# Mutating a nanobody against an acyl carrier protein

The nanobody covers a patch of loops and short helical turns on the acyl carrier protein of Eubacterium cellulosolvens. This surface mixes acidic side chains, arginines and leucines with stretches of accessible backbone.

Target: MLDTLQKIVAEILRLDYREVLPESTFFCDLGADSLDLYQIMIRVGEQFHIAISSEEFERVTTVSDVVDLIQKEVN

Starting nanobody: QVQLQESGGGLVQAGGSLRLSCAASGNIYRILLMGWYRQAPGKEREFVASINSSGSTAYADSVKGRFTISRDNAKNTVYLQMNSLKPEDTAVYYCAVRARLRDDSGSSYLYWGQGTQVTVSS

Computed backbone of the complex, before any changes:
Amino acid sequence: MLDTLQKIVAEILRLDYREVLPESTFFCDLGADSLDLYQIMIRVGEQFHIAISSEEFERVTTVSDVVDLIQKEVN
Amino acid sequence: QVQLQESGGGLVQAGGSLRLSCAASGNIYRILLMGWYRQAPGKEREFVASINSSGSTAYADSVKGRFTISRDNAKNTVYLQMNSLKPEDTAVYYCAVRARLRDDSGSSYLYWGQGTQVTVSS
């Protein structure tokens, strides 16, 4: 699941997936703006078949925050 | 805008070492990522290594243990120490920098160097 998330993030931000670390912050480390993060989260919802609330979206700061959201919906 | 100055390439025997440098200058608010890509004749450009502003690094599997990336934030310069070089490492090496600019700090931009040739003879 992390590998798939890394590839989604890398595609949208035009990075290599190996540059996308669990501790990476979207804004400061990876250079995302708000639209980039929105596009990432849409793709995540589609890929993993999950609904992400606006409250959950607003709390996302790091790649690991997204991993936690995906795992929460599995459980 | 951002200008990248690469140096340190050349011809070296297999098993040898080279150190690449890339200095960034221009209208920079903050450098987020610095890294290296390479392209051999007839191949697509491939990722080699990167380092973020916190010092976290990433490497392609083919260079792990042989190459070390580092950066000097005071000089806006990234280095690639290449040890145990193989003929397969022969390529043009490109510096890549992702930065936010002073006149548009909300967006980040990716800049590429001109490339420096590394040739490893057997």
């Amino acid at each position: 699941m992390l590998d798939t998330l890394q590839k989604i993030v890398a595609e949208i931000l035009r990075l290599d997936y190996r540059e996308v670390l669990p501790e990476s912050t979207f804004f400061c480390d990876l250079g995302a703006d708000s639209l980039d993060l929105y596009q990432i989260m849409i793709r995540v919802g589609e890929q993993f078949h999950i609904a992400i609330s606006s409250e959950e979206f607003e709390r996302v700061t790091t790649v690991s925050d997204v991993v936690d959201l995906i795992q929460k919906e599995v459980n | 805008q951002v200008q990248l100055q690469e140096s340190g390439g050349g011809l070296v025997q297999a098993g040898g070492s080279l150190r690449l440098s890339c200095a960034a200058s221009g209208n920079i608010y903050r450098i987020l990522l610095m890294g290296w890509y390479r392209q051999a004749p007839g191949k697509e450009r491939e990722f080699v290594a990167s380092i973020n502003s916190s010092g976290s690094t990433a490497y392609a599997d083919s260079v792990k243990g042989r190459f070390t990336i580092s950066r000097d934030n005071a000089k806006n310069t990234v280095y690639l120490q290449m040890n145990s070089l193989k003929p397969e490492d022969t390529a043009v090496y490109y510096c890549a920098v992702r930065a936010r600019l002073r006149d548009d700090s909300g967006s980040s931009y990716l800049y590429w160097g001109q490339g420096t040739q590394v040739t490893v003879s057997s």

Numbering is sequential along each chain, rather than following an antibody scheme. All structures and outcomes here are computed, and none has been measured experimentally.

At the start, the binder's Tyr37 and Ser50 hydrogen-bond to target Glu19, and its Phe47 lies against target Asp16, Arg18 and Glu19. From CDR3, Arg98, Arg100 and Ser108 bond to the target's backbone. Each mutant is built on and compared with the reference, the best design so far.

## Asp103Ser/Ser108Ala

In CDR3, Asp103 has no stable contact, while Ser108 rests on target Gly31 and bonds to its backbone. Versus the reference, the mutant is predicted to bind worse. Ala108 keeps the packing without the hydrogen bond, and binder Tyr37 lets go of target Glu19. Either loss could matter.

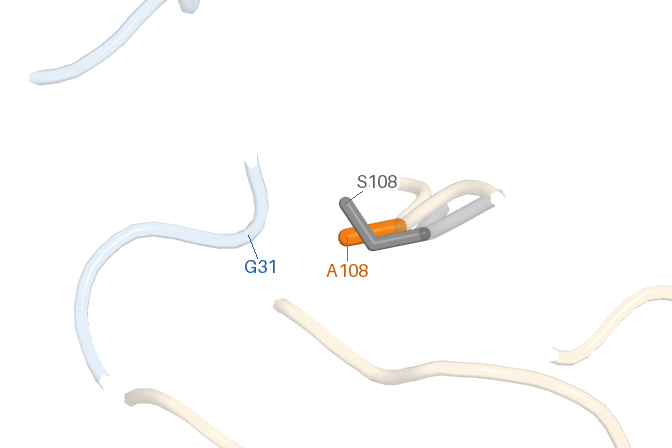
Ser108Ala beside target Gly31, with the old side chain gray, the new one orange and the target blue. The close-ups each come from a single predicted structure, whose polar contacts are dashed; the description keeps to bonds found in a majority of the models.

## Gly106Ala

Gly106 in CDR3 only grazes target Asp33. The mutant's predicted affinity comes out about even with the reference. Alanine brushes target Phe27 and Asp33, apparently too lightly to matter, and is not kept.

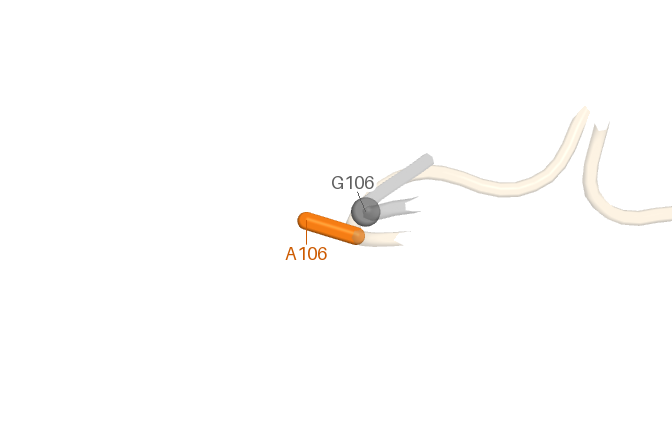
Gly106Ala, with no target residue close enough to draw.

## Ser107Gly/Leu110Asn

These CDR3 residues skim the target, Ser107 at Asp33 and Leu110 at Arg14. With both mutations, predicted binding improves, and this becomes the reference.

Gly107 makes no lasting contact, but Asn110 bonds to the backbone of target Leu13 and Arg14. Binder Arg98 trades target Arg14 for the backbone of Leu30 and Gly31, binder Arg100 leaves target Gly31, and binder Tyr37 gains a bond to the target's Asp16 backbone. An amide plausibly suits exposed peptide groups better than leucine does, though the glycine may contribute.

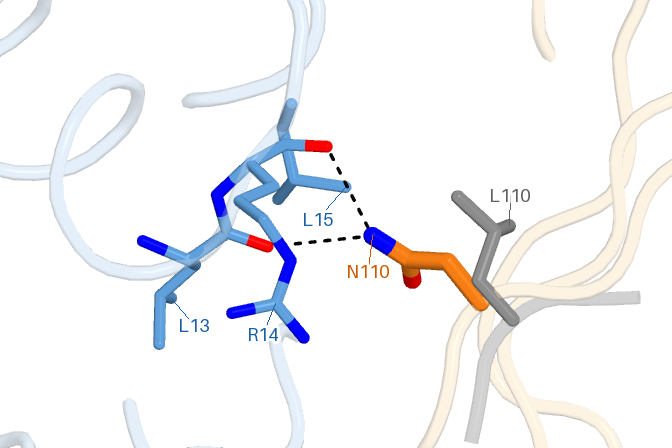
Leu110Asn with target Leu13, Arg14 and Leu15.

## Arg100Tyr/Gly106Arg

In CDR3, Arg100 bonds to the backbone of target Phe27, and Gly106 now has no stable contact. Introducing the pair lowers predicted binding sharply. Tyr100 preserves that bond, Arg106 merely grazes target Asp33, and binder Arg98 loses its bond to target Gly31. The added bulk may unsettle the loop, but these contacts hardly explain so large a drop.

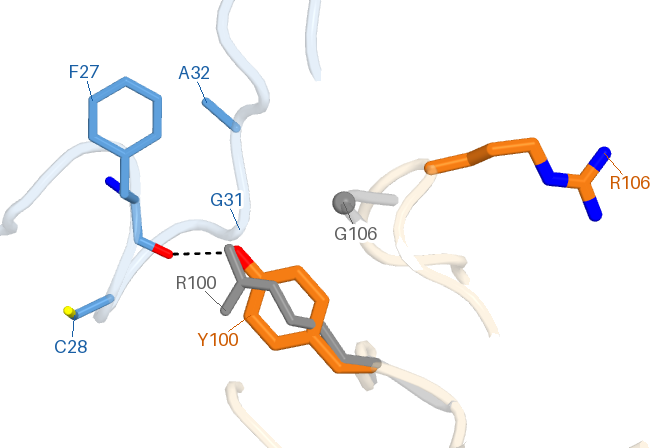
Arg100Tyr/Gly106Arg with target Phe27, Cys28, Gly31 and Ala32.

## Leu32Asn

Leu32 in CDR1 lies loosely along target Cys28 to Gly31. The computed result is tighter binding, and Asn32 is carried forward.

The asparagine bonds to the backbone of target Cys28 and packs against target Leu30 and Gly31, while binder Ser53 and Ser54 pick up bonds to target Asp29. In exchange, binder Arg100 and Ser108 lose their bonds to target Phe27 and Gly31, and binder Ala58 eases off target Arg18. This single mutation suggests that the exposed backbone here favors a polar partner.

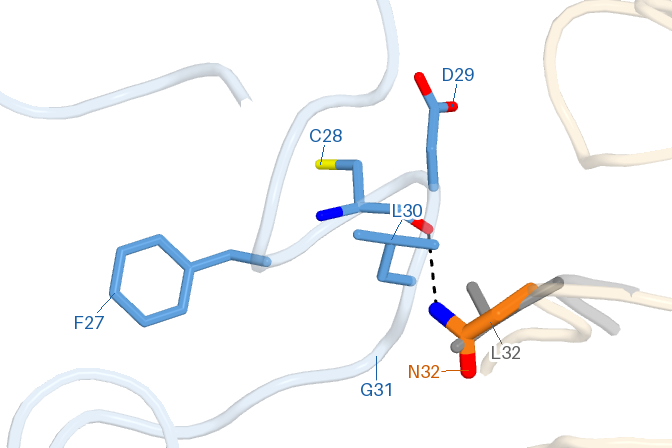
Leu32Asn along target Phe27 to Gly31.

## Ser50Leu/Asn52Ser

In CDR2, Ser50 packs against and bonds to target Glu19, while Asn52 lightly touches target Leu21, Ser24 and Asp29. The mutant is predicted to bind far worse than the reference, and no reliable pose emerges. Leucine would put a bulky, nonpolar group against a carboxylate, a likely cause, although Ser52 is not tested alone.

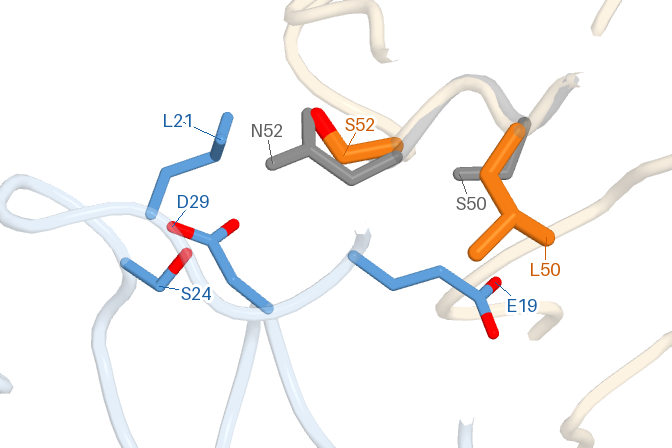
Ser50Leu/Asn52Ser laid onto the earlier pose, with target Glu19, Leu21, Ser24 and Asp29.

## Asn32Leu/Leu33Phe

In CDR1, Asn32 bonds to the target's Cys28 backbone and Leu33 packs against target Leu15. The mutant's predicted affinity falls behind the reference.

Phe33 reaches further, adding target Glu19 and Leu30, but Leu32 cannot make the amide's bond. Binder Tyr37 loses target Asp16 and Glu19, although binder Ala58, Arg100 and Ser108 recover their earlier contacts. Undoing Leu32Asn could suffice to explain the decline, so the ring's effect is uncertain.

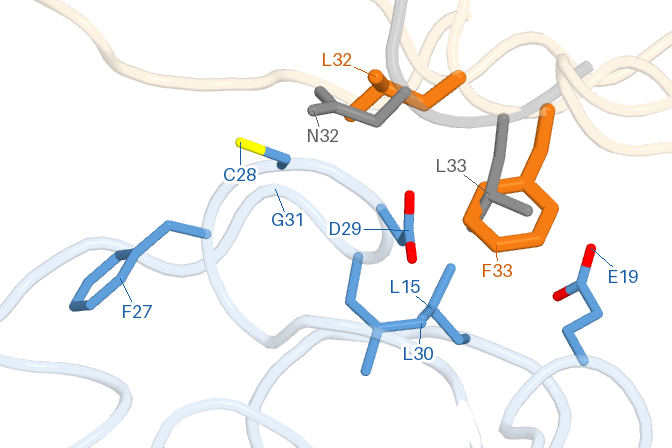
Asn32Leu/Leu33Phe with target Leu15, Glu19 and Phe27 to Gly31.

## Thr57Pro/Ser105Thr

Thr57 in CDR2 brushes target Leu21, and Ser105 in CDR3 has no stable contact. When both are replaced, predicted binding holds roughly steady. The new residues are just as peripheral, and the reference stands.

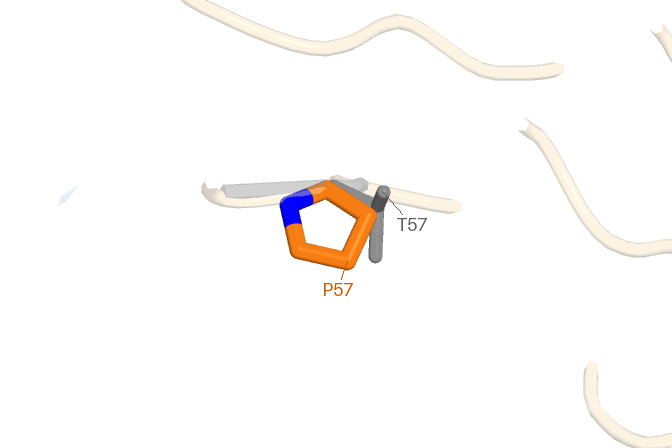
Thr57Pro, with no target residue near enough to show.

## Leu33His/Ser53Asp

Binder Leu33 sits against target Leu15, and Ser53 in CDR2 bonds to target Asp29. Introducing these mutations greatly lowers predicted binding.

His33 keeps the packing and bonds to target Glu19, but binder Ser50 loses its own bond to that glutamate. Asp53 brings a negative charge close to target Asp29, despite a new bond there from the backbone of binder Ser54. Repulsion and competition for the glutamate are both plausible causes.

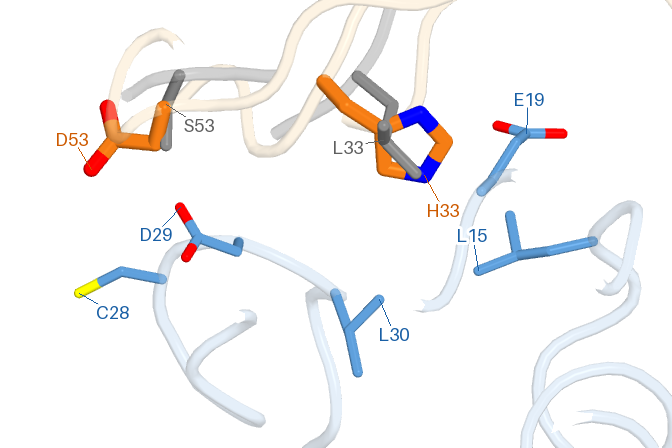
Leu33His/Ser53Asp with target Leu15, Glu19, Cys28, Asp29 and Leu30.

## Tyr59Thr

Tyr59 in CDR2 has only glancing contact with target Arg18. Computed binding is essentially unaltered. Threonine loses that contact, suggesting the ring contributes little, and the reference stays.

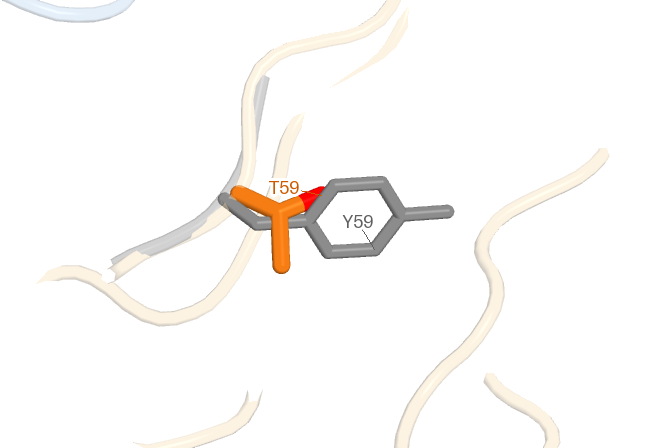
Tyr59Thr, with no target residue within drawing range.

## Ala58Asp

Ala58, also in CDR2, just reaches target Arg18. Versus the reference, the mutant is predicted to bind far worse, with no dependable pose. A salt bridge to the arginine might seem possible, but target Glu19 is also nearby, and a carboxylate may be repelled or lack room.

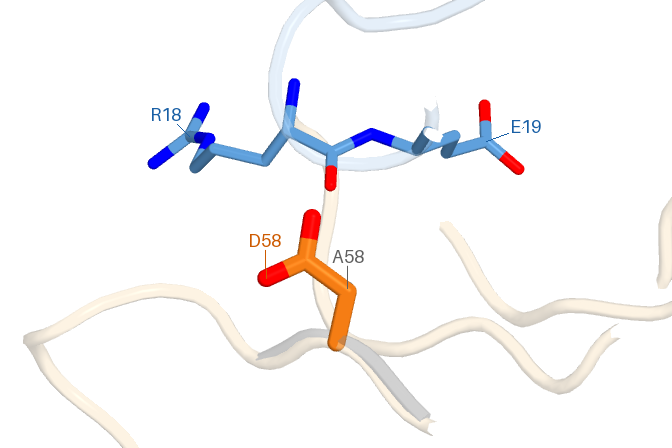
Ala58Asp laid onto the earlier pose, with target Arg18 and Glu19.

## Arg30Gly/Tyr59Gly

Arg30 in CDR1 grazes target Cys28, as binder Tyr59 does target Arg18. Predicted affinity comes out about even. Neither glycine holds a contact, so both side chains look dispensable, and the reference is unchanged.

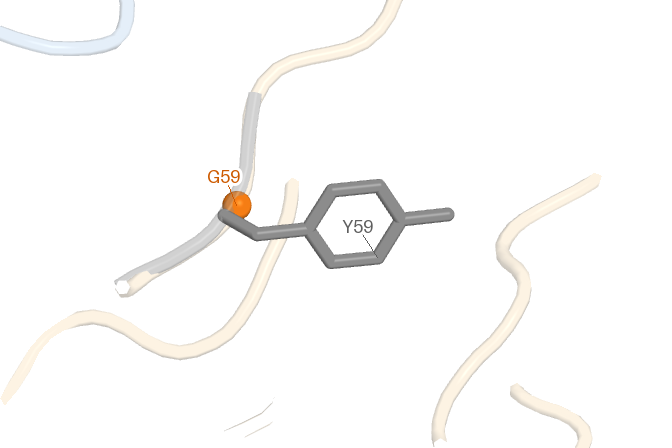
Tyr59Gly, with no target residue close enough to appear.

## Ser54Val

Ser54 in CDR2 bonds to target Asp29. With valine there, predicted binding holds about steady. Both this bond and the one from binder Ser53 disappear, suggesting they are worth little, perhaps because water competes for them. The reference keeps its serine.

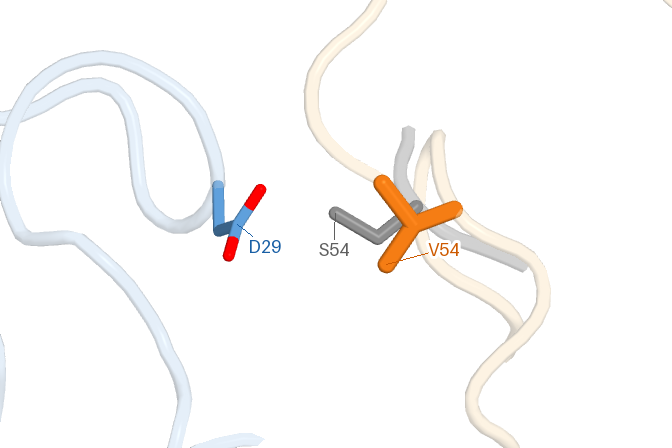
Ser54Val beside target Asp29.

## Arg98Trp

Arg98 in CDR3 packs against target Leu13 and bonds to the backbone of target Leu13, Leu30 and Gly31. Introducing tryptophan lowers predicted binding drastically, leaving no trustworthy pose. A rigid indole probably cannot bridge the two backbone segments as the flexible arginine and its guanidinium do.

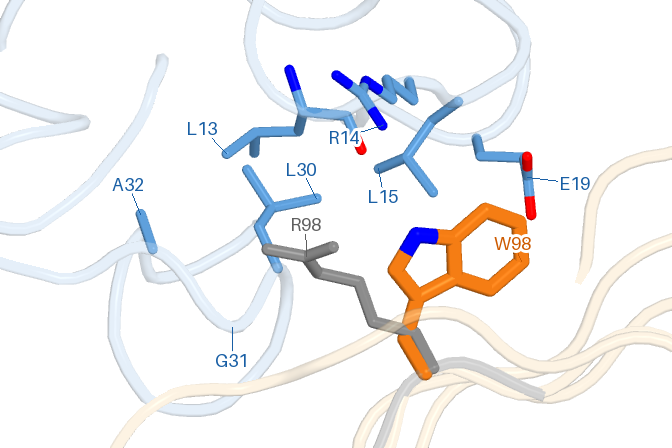
Arg98Trp laid onto the earlier pose, with target Leu13 to Leu15, Glu19 and Leu30 to Ala32.

## Arg30Ser/Ser108Ala

Binder Arg30 skims target Cys28, while binder Ser108 rests on target Gly31, now without a hydrogen bond. The pair is computed to bind more tightly and becomes the reference.

Ser30 has no stable contact, and Ala108 keeps the packing. Binder Ser53 gains a bond to the target's Cys28 backbone, and binder Arg100 packs on target Phe27 and bonds to its backbone again. The benefit seems indirect and cannot be assigned to either mutation. Unlike in the first mutant, Ala108 has no hydrogen bond to forfeit, which may explain why it is tolerated.

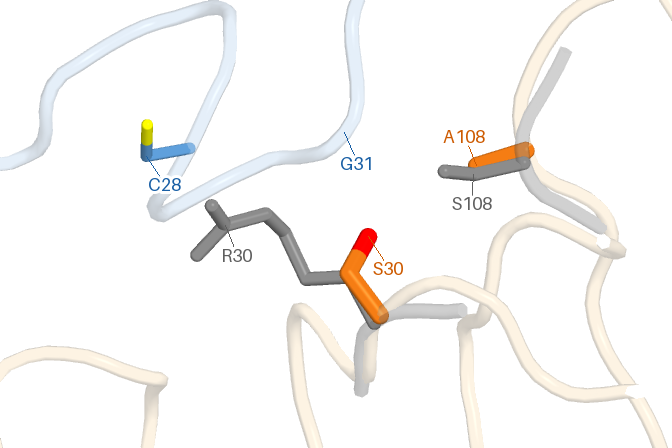
Arg30Ser/Ser108Ala with target Cys28 and Gly31.

## Asn52Arg/Arg98Phe

Binder Asn52 packs against target Asp29, and binder Arg98 still links the backbone of target Leu13, Leu30 and Gly31. The mutant is predicted to bind far worse than the reference and has no credible pose. Phenylalanine's side chain cannot donate hydrogen bonds, and the tryptophan result points to position 98, though Arg52 may also do harm.

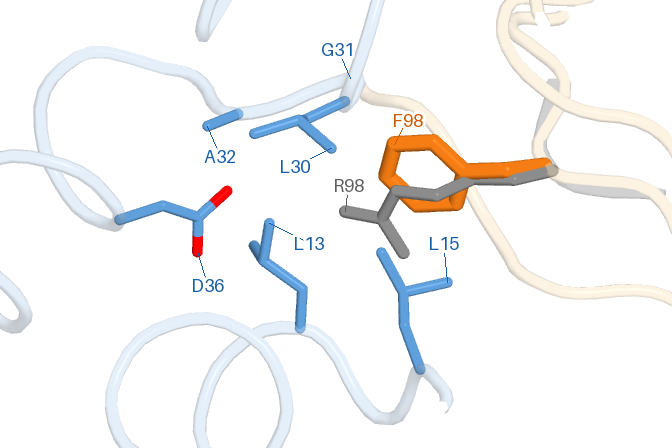
Arg98Phe laid onto the earlier pose, with target Leu13, Leu15, Leu30 to Ala32 and Asp36.

## Asn32Leu/Asn110Asp

Both binder asparagines bond to target backbone, Asn32 at Phe27 and Cys28, and Asn110 at Leu13 and Arg14. The mutant's predicted affinity comes out behind.

Leu32 only packs on target Cys28 and Asp29, and Asp110 scarcely reaches target Arg14. Binder Tyr37 loses target Asp16, and binder Arg98 comes close to the like charge of target Arg14. Neither replacement side chain can donate to a backbone carbonyl, which probably accounts for the decline.

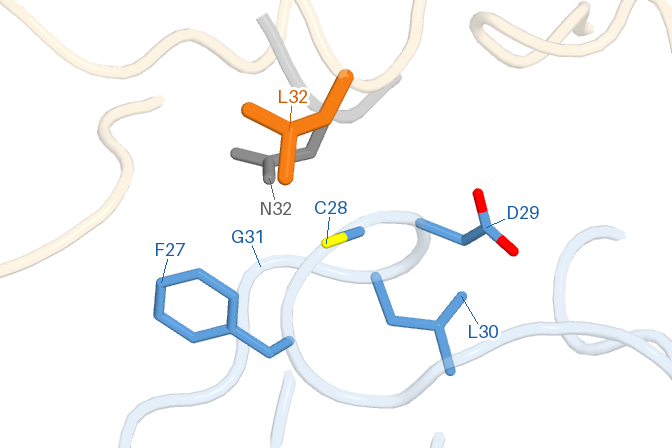
Asn32Leu along target Phe27 to Gly31.

## Ser30Arg/Asp104Ser

Neither Ser30 in CDR1 nor Asp104 in CDR3 has a stable target contact. When both are changed, predicted binding declines, so the reference stands. Arg30 grazes target Cys28, Ser104 stays clear, and binder Arg100 loses its hold on target Phe27 and Gly31. This hints that a small residue at position 30 helps Arg100 settle, but Ser104 could be responsible instead.

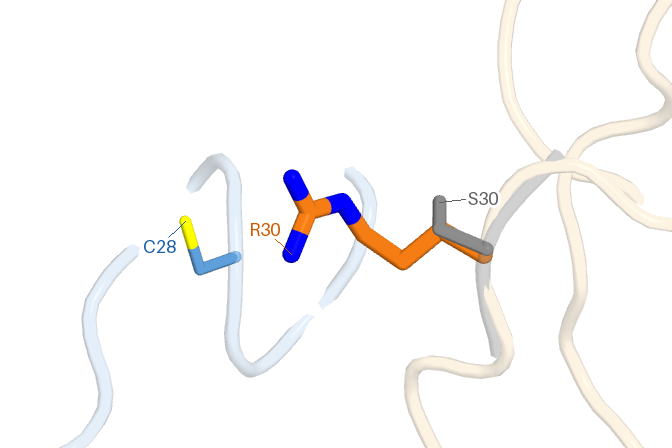
Ser30Arg beside target Cys28.

## The resulting design

The best design carries Arg30Ser/Leu32Asn/Ser107Gly/Ser108Ala/Leu110Asn. It is predicted to bind far better than the starting nanobody, with a confidently modelled interface.

Final nanobody: QVQLQESGGGLVQAGGSLRLSCAASGNIYSINLMGWYRQAPGKEREFVASINSSGSTAYADSVKGRFTISRDNAKNTVYLQMNSLKPEDTAVYYCAVRARLRDDSGGAYNYWGQGTQVTVSS

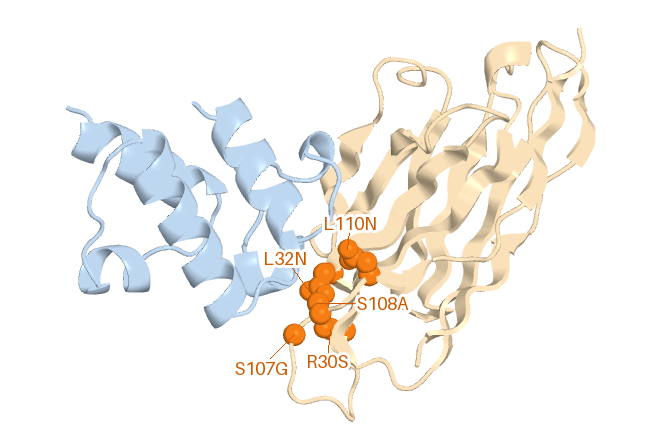
The final complex, with the target pale blue, the binder pale orange and the side chains that differ from the start as orange spheres.

## What this target wants

The predictions favor hydrogen-bond donors facing the target's backbone at Leu13 to Arg14 and Phe27 to Ala32. On the binder, that means Arg98 bridging the segments, with Asn32, Asn110 and Arg100 alongside. The evidence is cleanest for Arg98 and Asn32, whose positions were mutated alone.

Around target Glu19, the favored arrangement keeps the binder's Tyr37 and Ser50 hydroxyls, with Phe47 packing nearby, Leu33 against target Leu15 and a small, neutral residue at 58. Small side chains at binder positions 30, 107 and 108 accompany predicted gains, though never in isolation. Binder positions 54, 57, 59 and 105 appear tolerant.

The models argue against aromatics at binder position 98, leucine at 32 and aspartate at 58. On the weaker evidence of paired mutations, they also disfavor nonpolar bulk at 50 and acids at 53 or 110.